User: The target is a stress-response A/B barrel domain-containing protein from Lachnospiraceae.

Target sequence: MINHIVMWKLKDFAEGRTKDENIDLLINGYEELKKHIPQIKDAYIKKNIEPKDGNFDTILFTRFNNKEEMESYLNHPEHKKYSALCKKLREDRASVDFED

Starting nanobody, numbered sequentially along the chain: QVQLVESGGGLVQPGGSLRLSCAASGSLSSLNLVGWYRQAPGEQRESVASMLDGDITFYADSVKGRFTISRDNAKNTVALQMNSLKPEDTAVYYCHASKFLSSGNVDYWGQGTQVTVSS

All structures and outcomes here come from computational predictions of the binding interface, not from measurements.

Does the swap N105I in CDR3 undermine what the starting design does well?

Advisor: No, it is predicted to keep pace. The binder's N105 hydrogen-bonds to target N28, whereas I105 rests against that residue, and binder S102 loses a hydrogen bond to target D24. Nonpolar contact may offset the lost bonds. The starting design remains the reference for comparison.

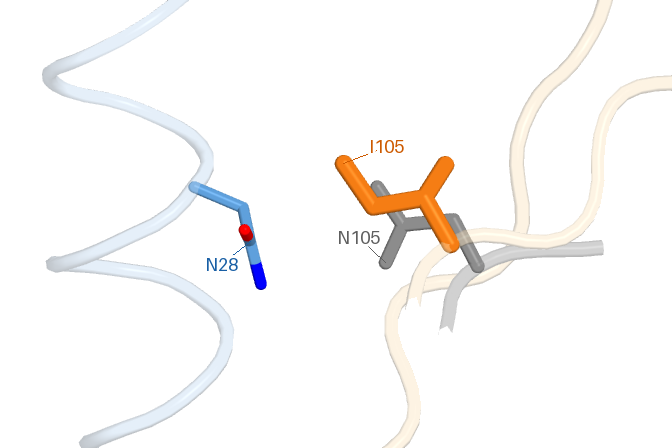
N105I beside target N28, with the old side chain gray, the new one orange and target residues blue. In every panel, a dashed line is a polar contact in that particular model; a bond that most other predictions lack is treated as absent in the text.

User: Estimate whether L33I, D53N and L101I together improve, impair or maintain binding.

Advisor: They likely impair it, so the reference stays. In CDR1, I33 still touches target E32. In CDR2, neutral N53 keeps contact with target L25 but gives up D53's salt bridge to target R17. In CDR3, I101 loses a faint contact with target D24, and S102 loses a hydrogen bond there. The missing charge pair is a plausible cause, though this step doesn't isolate it.

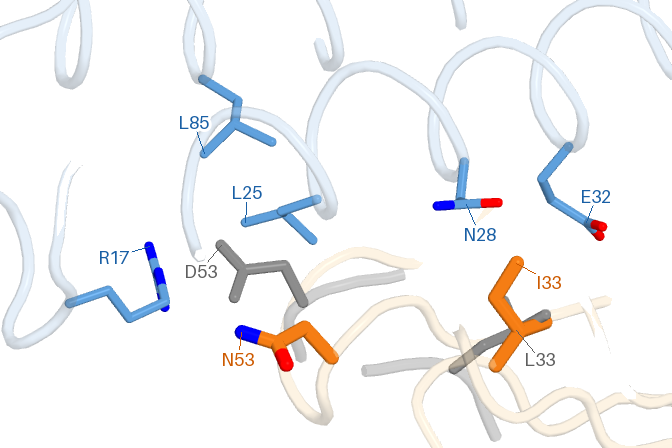
D53N and L33I with target R17, L25 and E32.

User: Is the variant with D53E, S102Y and N105Q an upgrade or a downgrade?

Advisor: A predicted downgrade, and it is set aside. E53 preserves the salt bridge to target R17 and the contact with L25. However, bulky Y102 lies against target K47 instead of hydrogen-bonding to D24, and Q105 has no steady partner in place of target N28. The CDR3 losses may be responsible, but the swaps come together.

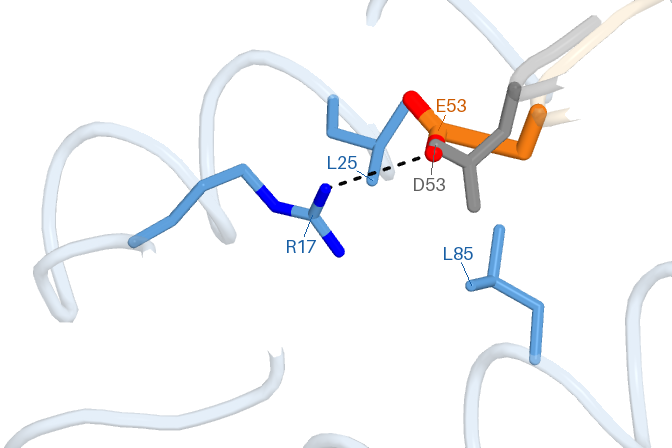
D53E with target R17, L25 and L85.

User: What's the binding outcome of N105S?

Advisor: No meaningful shift is predicted, and the reference stands. The shorter serine gives up the hydrogen bond to target N28, and binder Y59 loses its backbone bond to target H36. Neither bond appears essential in this design.

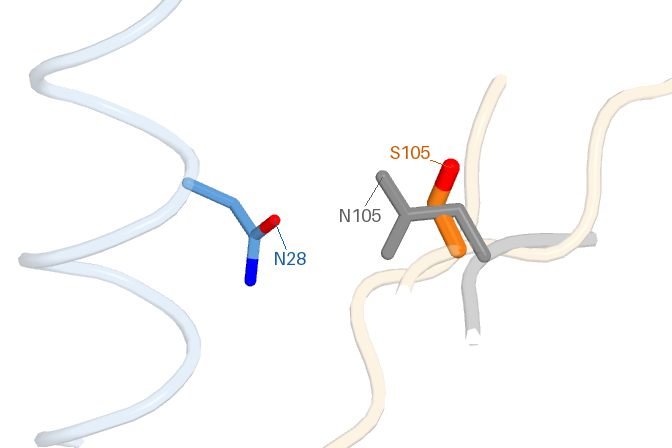
N105S beside target N28.

User: Is the variant with I56V, F58I and F100H predicted to be the better binder?

Advisor: Yes, predicted better, and it becomes the reference. In CDR2, V56 keeps target L85 but leaves K81, while I58 keeps target E32, L33 and H36 but leaves E78. In CDR3, H100 sits against target D24, I27 and N28, where phenylalanine met L25 and N28.

Binder N32 gains contact with target L25 and N28, and framework Y37 hydrogen-bonds to target E32, although Y59 and S102 lose their bonds. Smaller side chains may let the binder settle more closely on the target's helices, but no single swap can take the credit here.

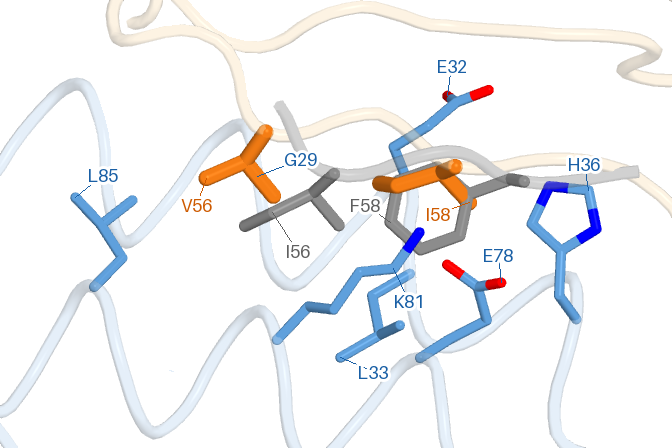
F58I and I56V with target E32, L33, H36, E78, K81 and L85.

User: Does S98R in CDR3 undermine what the reference does well?

Advisor: Yes, it is predicted to undermine it, so S98 stays. Serine hydrogen-bonds to target N28, while arginine brings a positive charge near target K35. Despite some new contacts elsewhere, binder N32 leaves target L25 and N28, and Y37 loses its bond to E32. Bulk and charge repulsion probably disturb the fit.

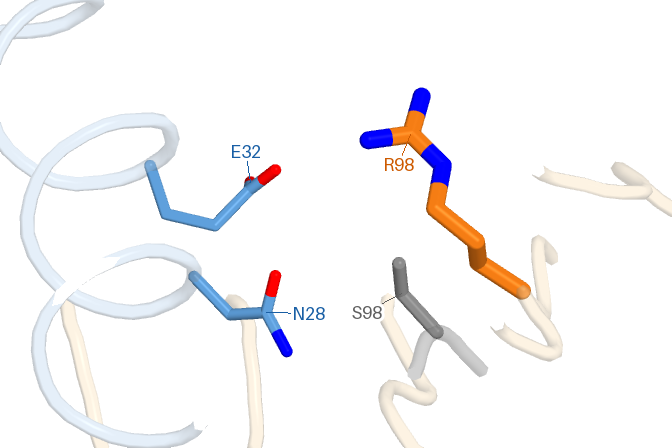
S98R with target N28 and E32.

User: Estimate whether L52V, I58V and N105S improve, impair or maintain binding.

Advisor: They likely impair it severely, and none is kept. In the reference, binder L52 covers target L25 and G29, I58 lies against target E32, L33 and H36, and N105 hydrogen-bonds to target E31. The variant cannot be placed reliably, so its contacts are unknown. Shortening both CDR2 side chains may leave too little hydrophobic contact, though the blame cannot be divided.

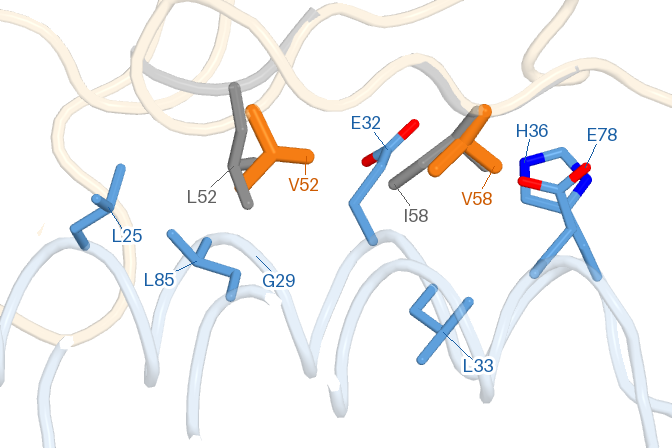
I58V and L52V laid onto the earlier design's pose, with target L25, G29, E32, L33 and H36.

User: Is L52D an upgrade or a downgrade?

Advisor: A large predicted downgrade, leaving the reference unchanged. No trustworthy binding position emerges. Target L25 and G29 offer a nonpolar patch that suits leucine, and an aspartate there would probably have to shed water with nothing to balance its charge.

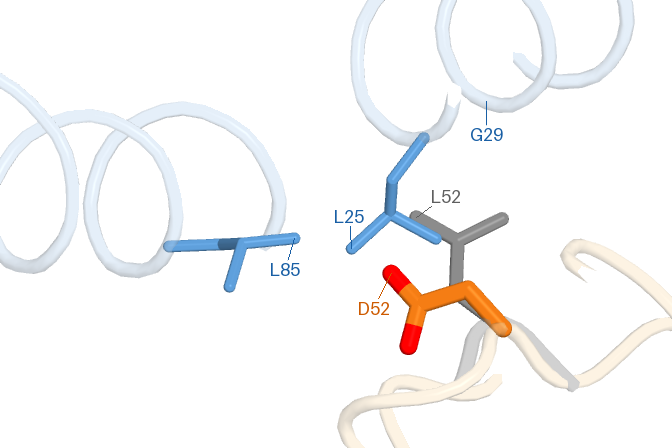
L52D laid onto the earlier design's pose, with target L25, G29 and L85.

User: What's the binding outcome of H100N?

Advisor: A large predicted reduction, so H100 stays. Asparagine touches and hydrogen-bonds to target D24 but loses histidine's contacts with I27 and N28. Binder Y37, K99 and N105 also lose interactions with target E32, N28 and E31, respectively. One hydrogen bond apparently cannot replace the ring's broader fit.

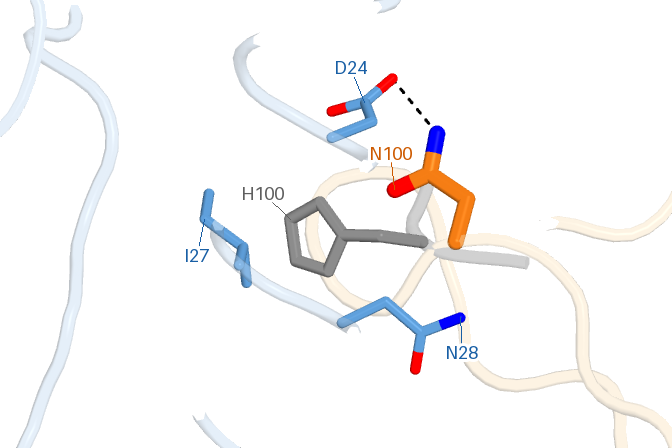
H100N with target D24, I27 and N28.

User: Is L101N predicted to be the better binder?

Advisor: Yes, predicted better, and it joins the reference. Neither leucine nor asparagine touches the target steadily, so the contacts don't explain the gain. A polar residue might suit a water-facing position or favor a useful CDR3 shape, but that is conjecture.

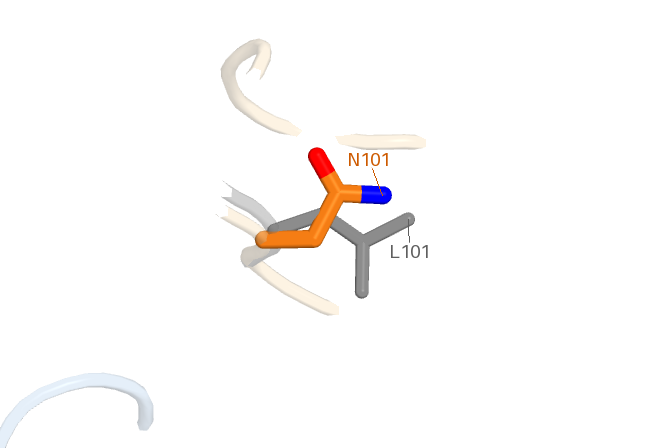
L101N, with no target residue close enough to be drawn.

User: Do L33H, V56Y and H100I undermine what the reference does well?

Advisor: Yes, severely in the prediction, and all are dropped. Binder H33 adds a hydrogen bond to target E32. Y56 retains contact with target K81 and L85 and reaches Y82, bonding to its backbone. I100 touches and backbone-bonds to target N28 but abandons D24 and I27.

Although other contacts form, binder N32 leaves target L25 and N28, and Y37 no longer rests against E32. The added bonds seem not to repay these losses, and no one swap is singled out.

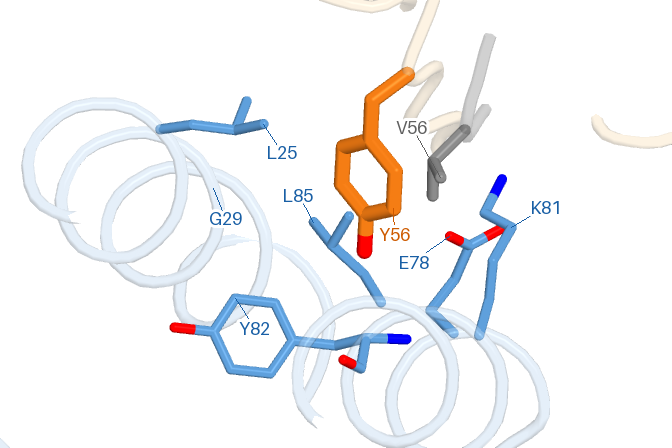
V56Y with target K81, Y82 and L85.

User: Estimate whether H100F improves, impairs or maintains binding.

Advisor: It likely impairs it greatly, so the reference holds. Phenylalanine keeps target D24 and N28 but trades I27 for L25. Binder D53 and S102 gain contacts, yet N32 leaves target N28 and Y37 loses its hold on E32. This lone reversal supports histidine's value in the current design. Since asparagine also fares badly, the site seems to want both a ring and polarity.

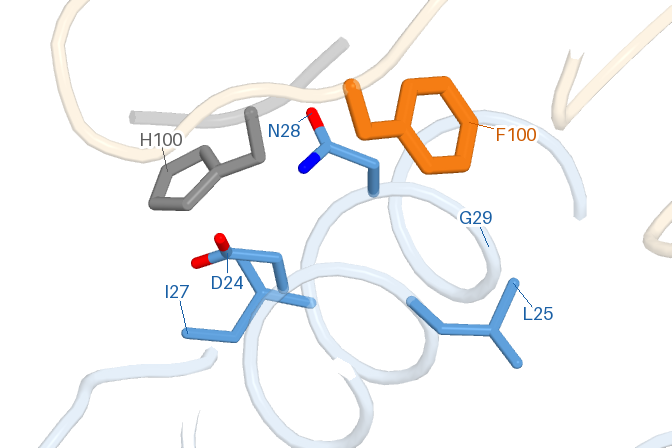
H100F with target D24, L25, I27 and N28.

User: On the current reference, is N105I an upgrade or a downgrade?

Advisor: A predicted upgrade, and it is carried forward. N105 now only grazes target N28 and E31, while isoleucine sits against both. Binder N32 gains contact with target D24, and H100 hydrogen-bonds to D24 while leaving N28. The same swap is neutral in the starting design, where it costs a hydrogen bond to N28. Here asparagine has little to give up, which may explain the difference.

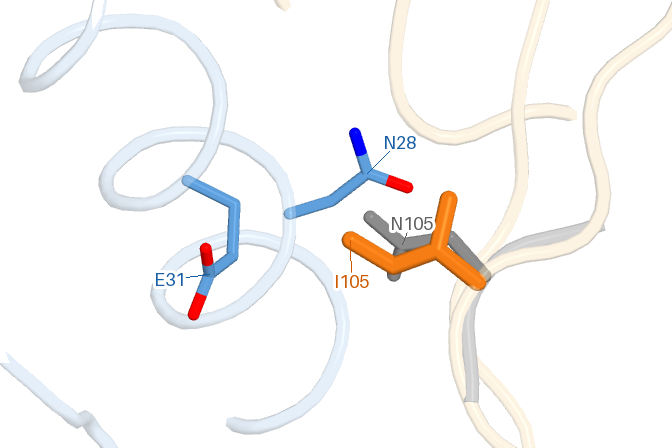
N105I with target N28 and E31.

User: What's the binding outcome of I58H?

Advisor: A large predicted reduction, so I58 stays. The nanobody docks differently, with H58 against target D20 instead of E32, L33 and H36. The original site takes isoleucine or phenylalanine, suggesting that it needs a hydrophobic side chain and accommodates a polar ring poorly.

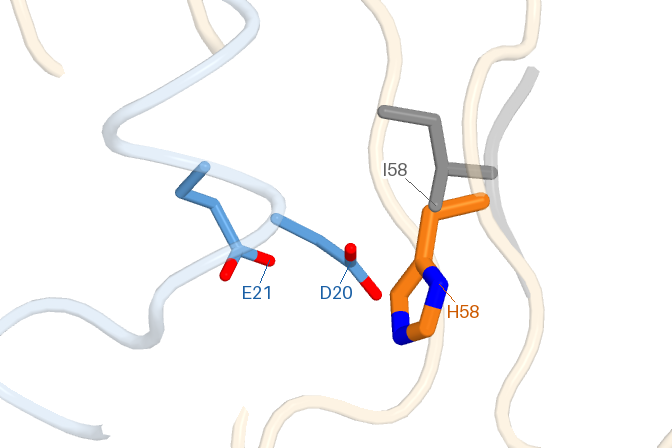
I58H with target D20 and E21, the old binder laid onto the new pose.

User: On this reference, is S98R predicted to be the better binder?

Advisor: No, predicted far worse, and it is again set aside. Serine hydrogen-bonds to target N28, whereas the arginine variant has no dependable placement. Its contacts cannot be read, but the result agrees with the earlier inference that a long, positive side chain suits this spot poorly.

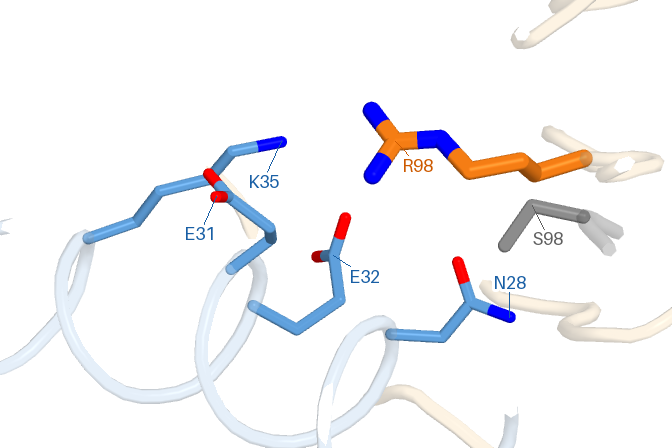
S98R with target N28, E31, E32 and K35.

User: Do L33S, T57Q and I105T undermine what the reference does well?

Advisor: Yes, they are predicted to undermine it badly, and none is kept. In the reference, binder L33 touches target E32, T57 bonds to target K81 through both backbone and side chain, and I105 meets target N28 and E31. The variant's position is too uncertain to show what replaces these contacts. Losing nonpolar surface while lengthening residue 57 may weaken several areas at once.

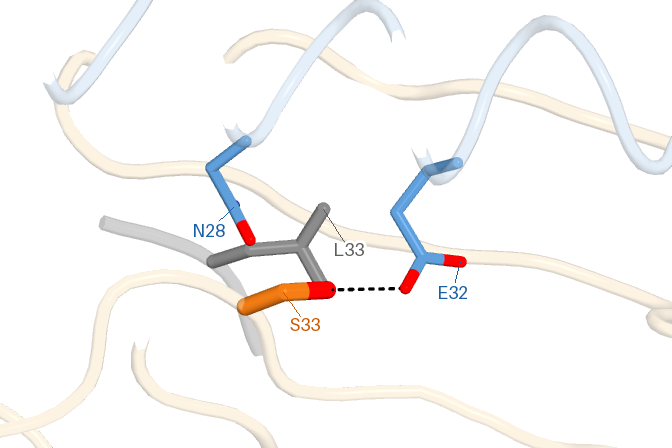
L33S with target N28 and E32.

User: Estimate whether I105V improves, impairs or maintains binding.

Advisor: It likely impairs it greatly, so I105 stays. Valine is just one carbon smaller, yet has no steady contact with target N28 or E31. Binder D53 also loses its salt bridge to target R17, and Y59 its backbone bond to target E78. Isoleucine's reach may steady the whole arrangement in this design, although the starting design tolerates even serine here.

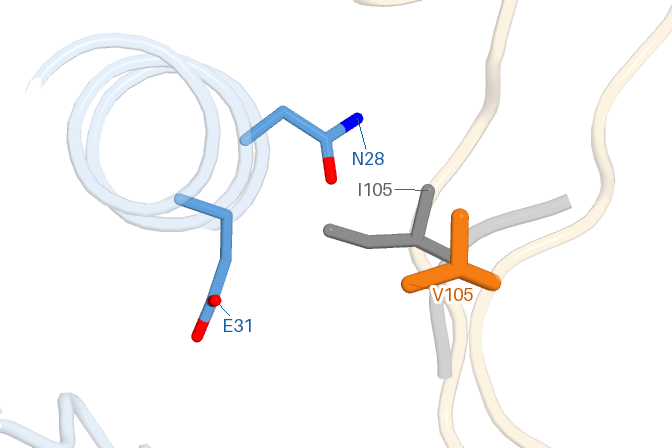
I105V with target N28 and E31.

User: Which design comes out best, and what does this target want?

Advisor: The best carries I56V, F58I, F100H, L101N and N105I. It is predicted to bind far better than the start, with a confidently modelled interface.

Final sequence: QVQLVESGGGLVQPGGSLRLSCAASGSLSSLNLVGWYRQAPGEQRESVASMLDGDVTIYADSVKGRFTISRDNAKNTVALQMNSLKPEDTAVYYCHASKHNSSGIVDYWGQGTQVTVSS

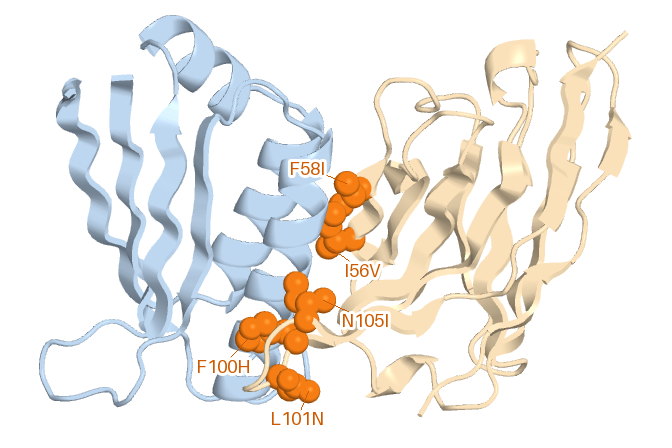
The final complex, with the target pale blue, the binder pale orange and side chains that differ from the start as orange spheres.

The predictions favor hydrophobic CDR2 side chains against the target's helices: L52 over target L25 and G29, I58 against target E32, L33 and H36, and V56 on target L85. In CDR3, they favor histidine at 100 beside target D24 and I27, a small serine at 98 bonding to target N28, and isoleucine at 105 reaching target N28 and E31. Asparagine is preferred at 101, for reasons the contacts don't reveal.

Other interactions support these, though their individual worth is untested. Binder N32 lies against target D24, L25 and N28, and binder Y37, S47 and S50 hydrogen-bond to target E32. Binder T57 bonds to target K81, while binder D53 and K64 form salt bridges with target R17 and E78, respectively.

The predictions disfavor aspartate at 52, histidine at 58, arginine at 98, asparagine or phenylalanine at 100, and shortening I105 to valine. Overall, they favor side chains that fit their own patch while preserving their neighbors' contacts, over those that add a hydrogen bond at the expense of that fit.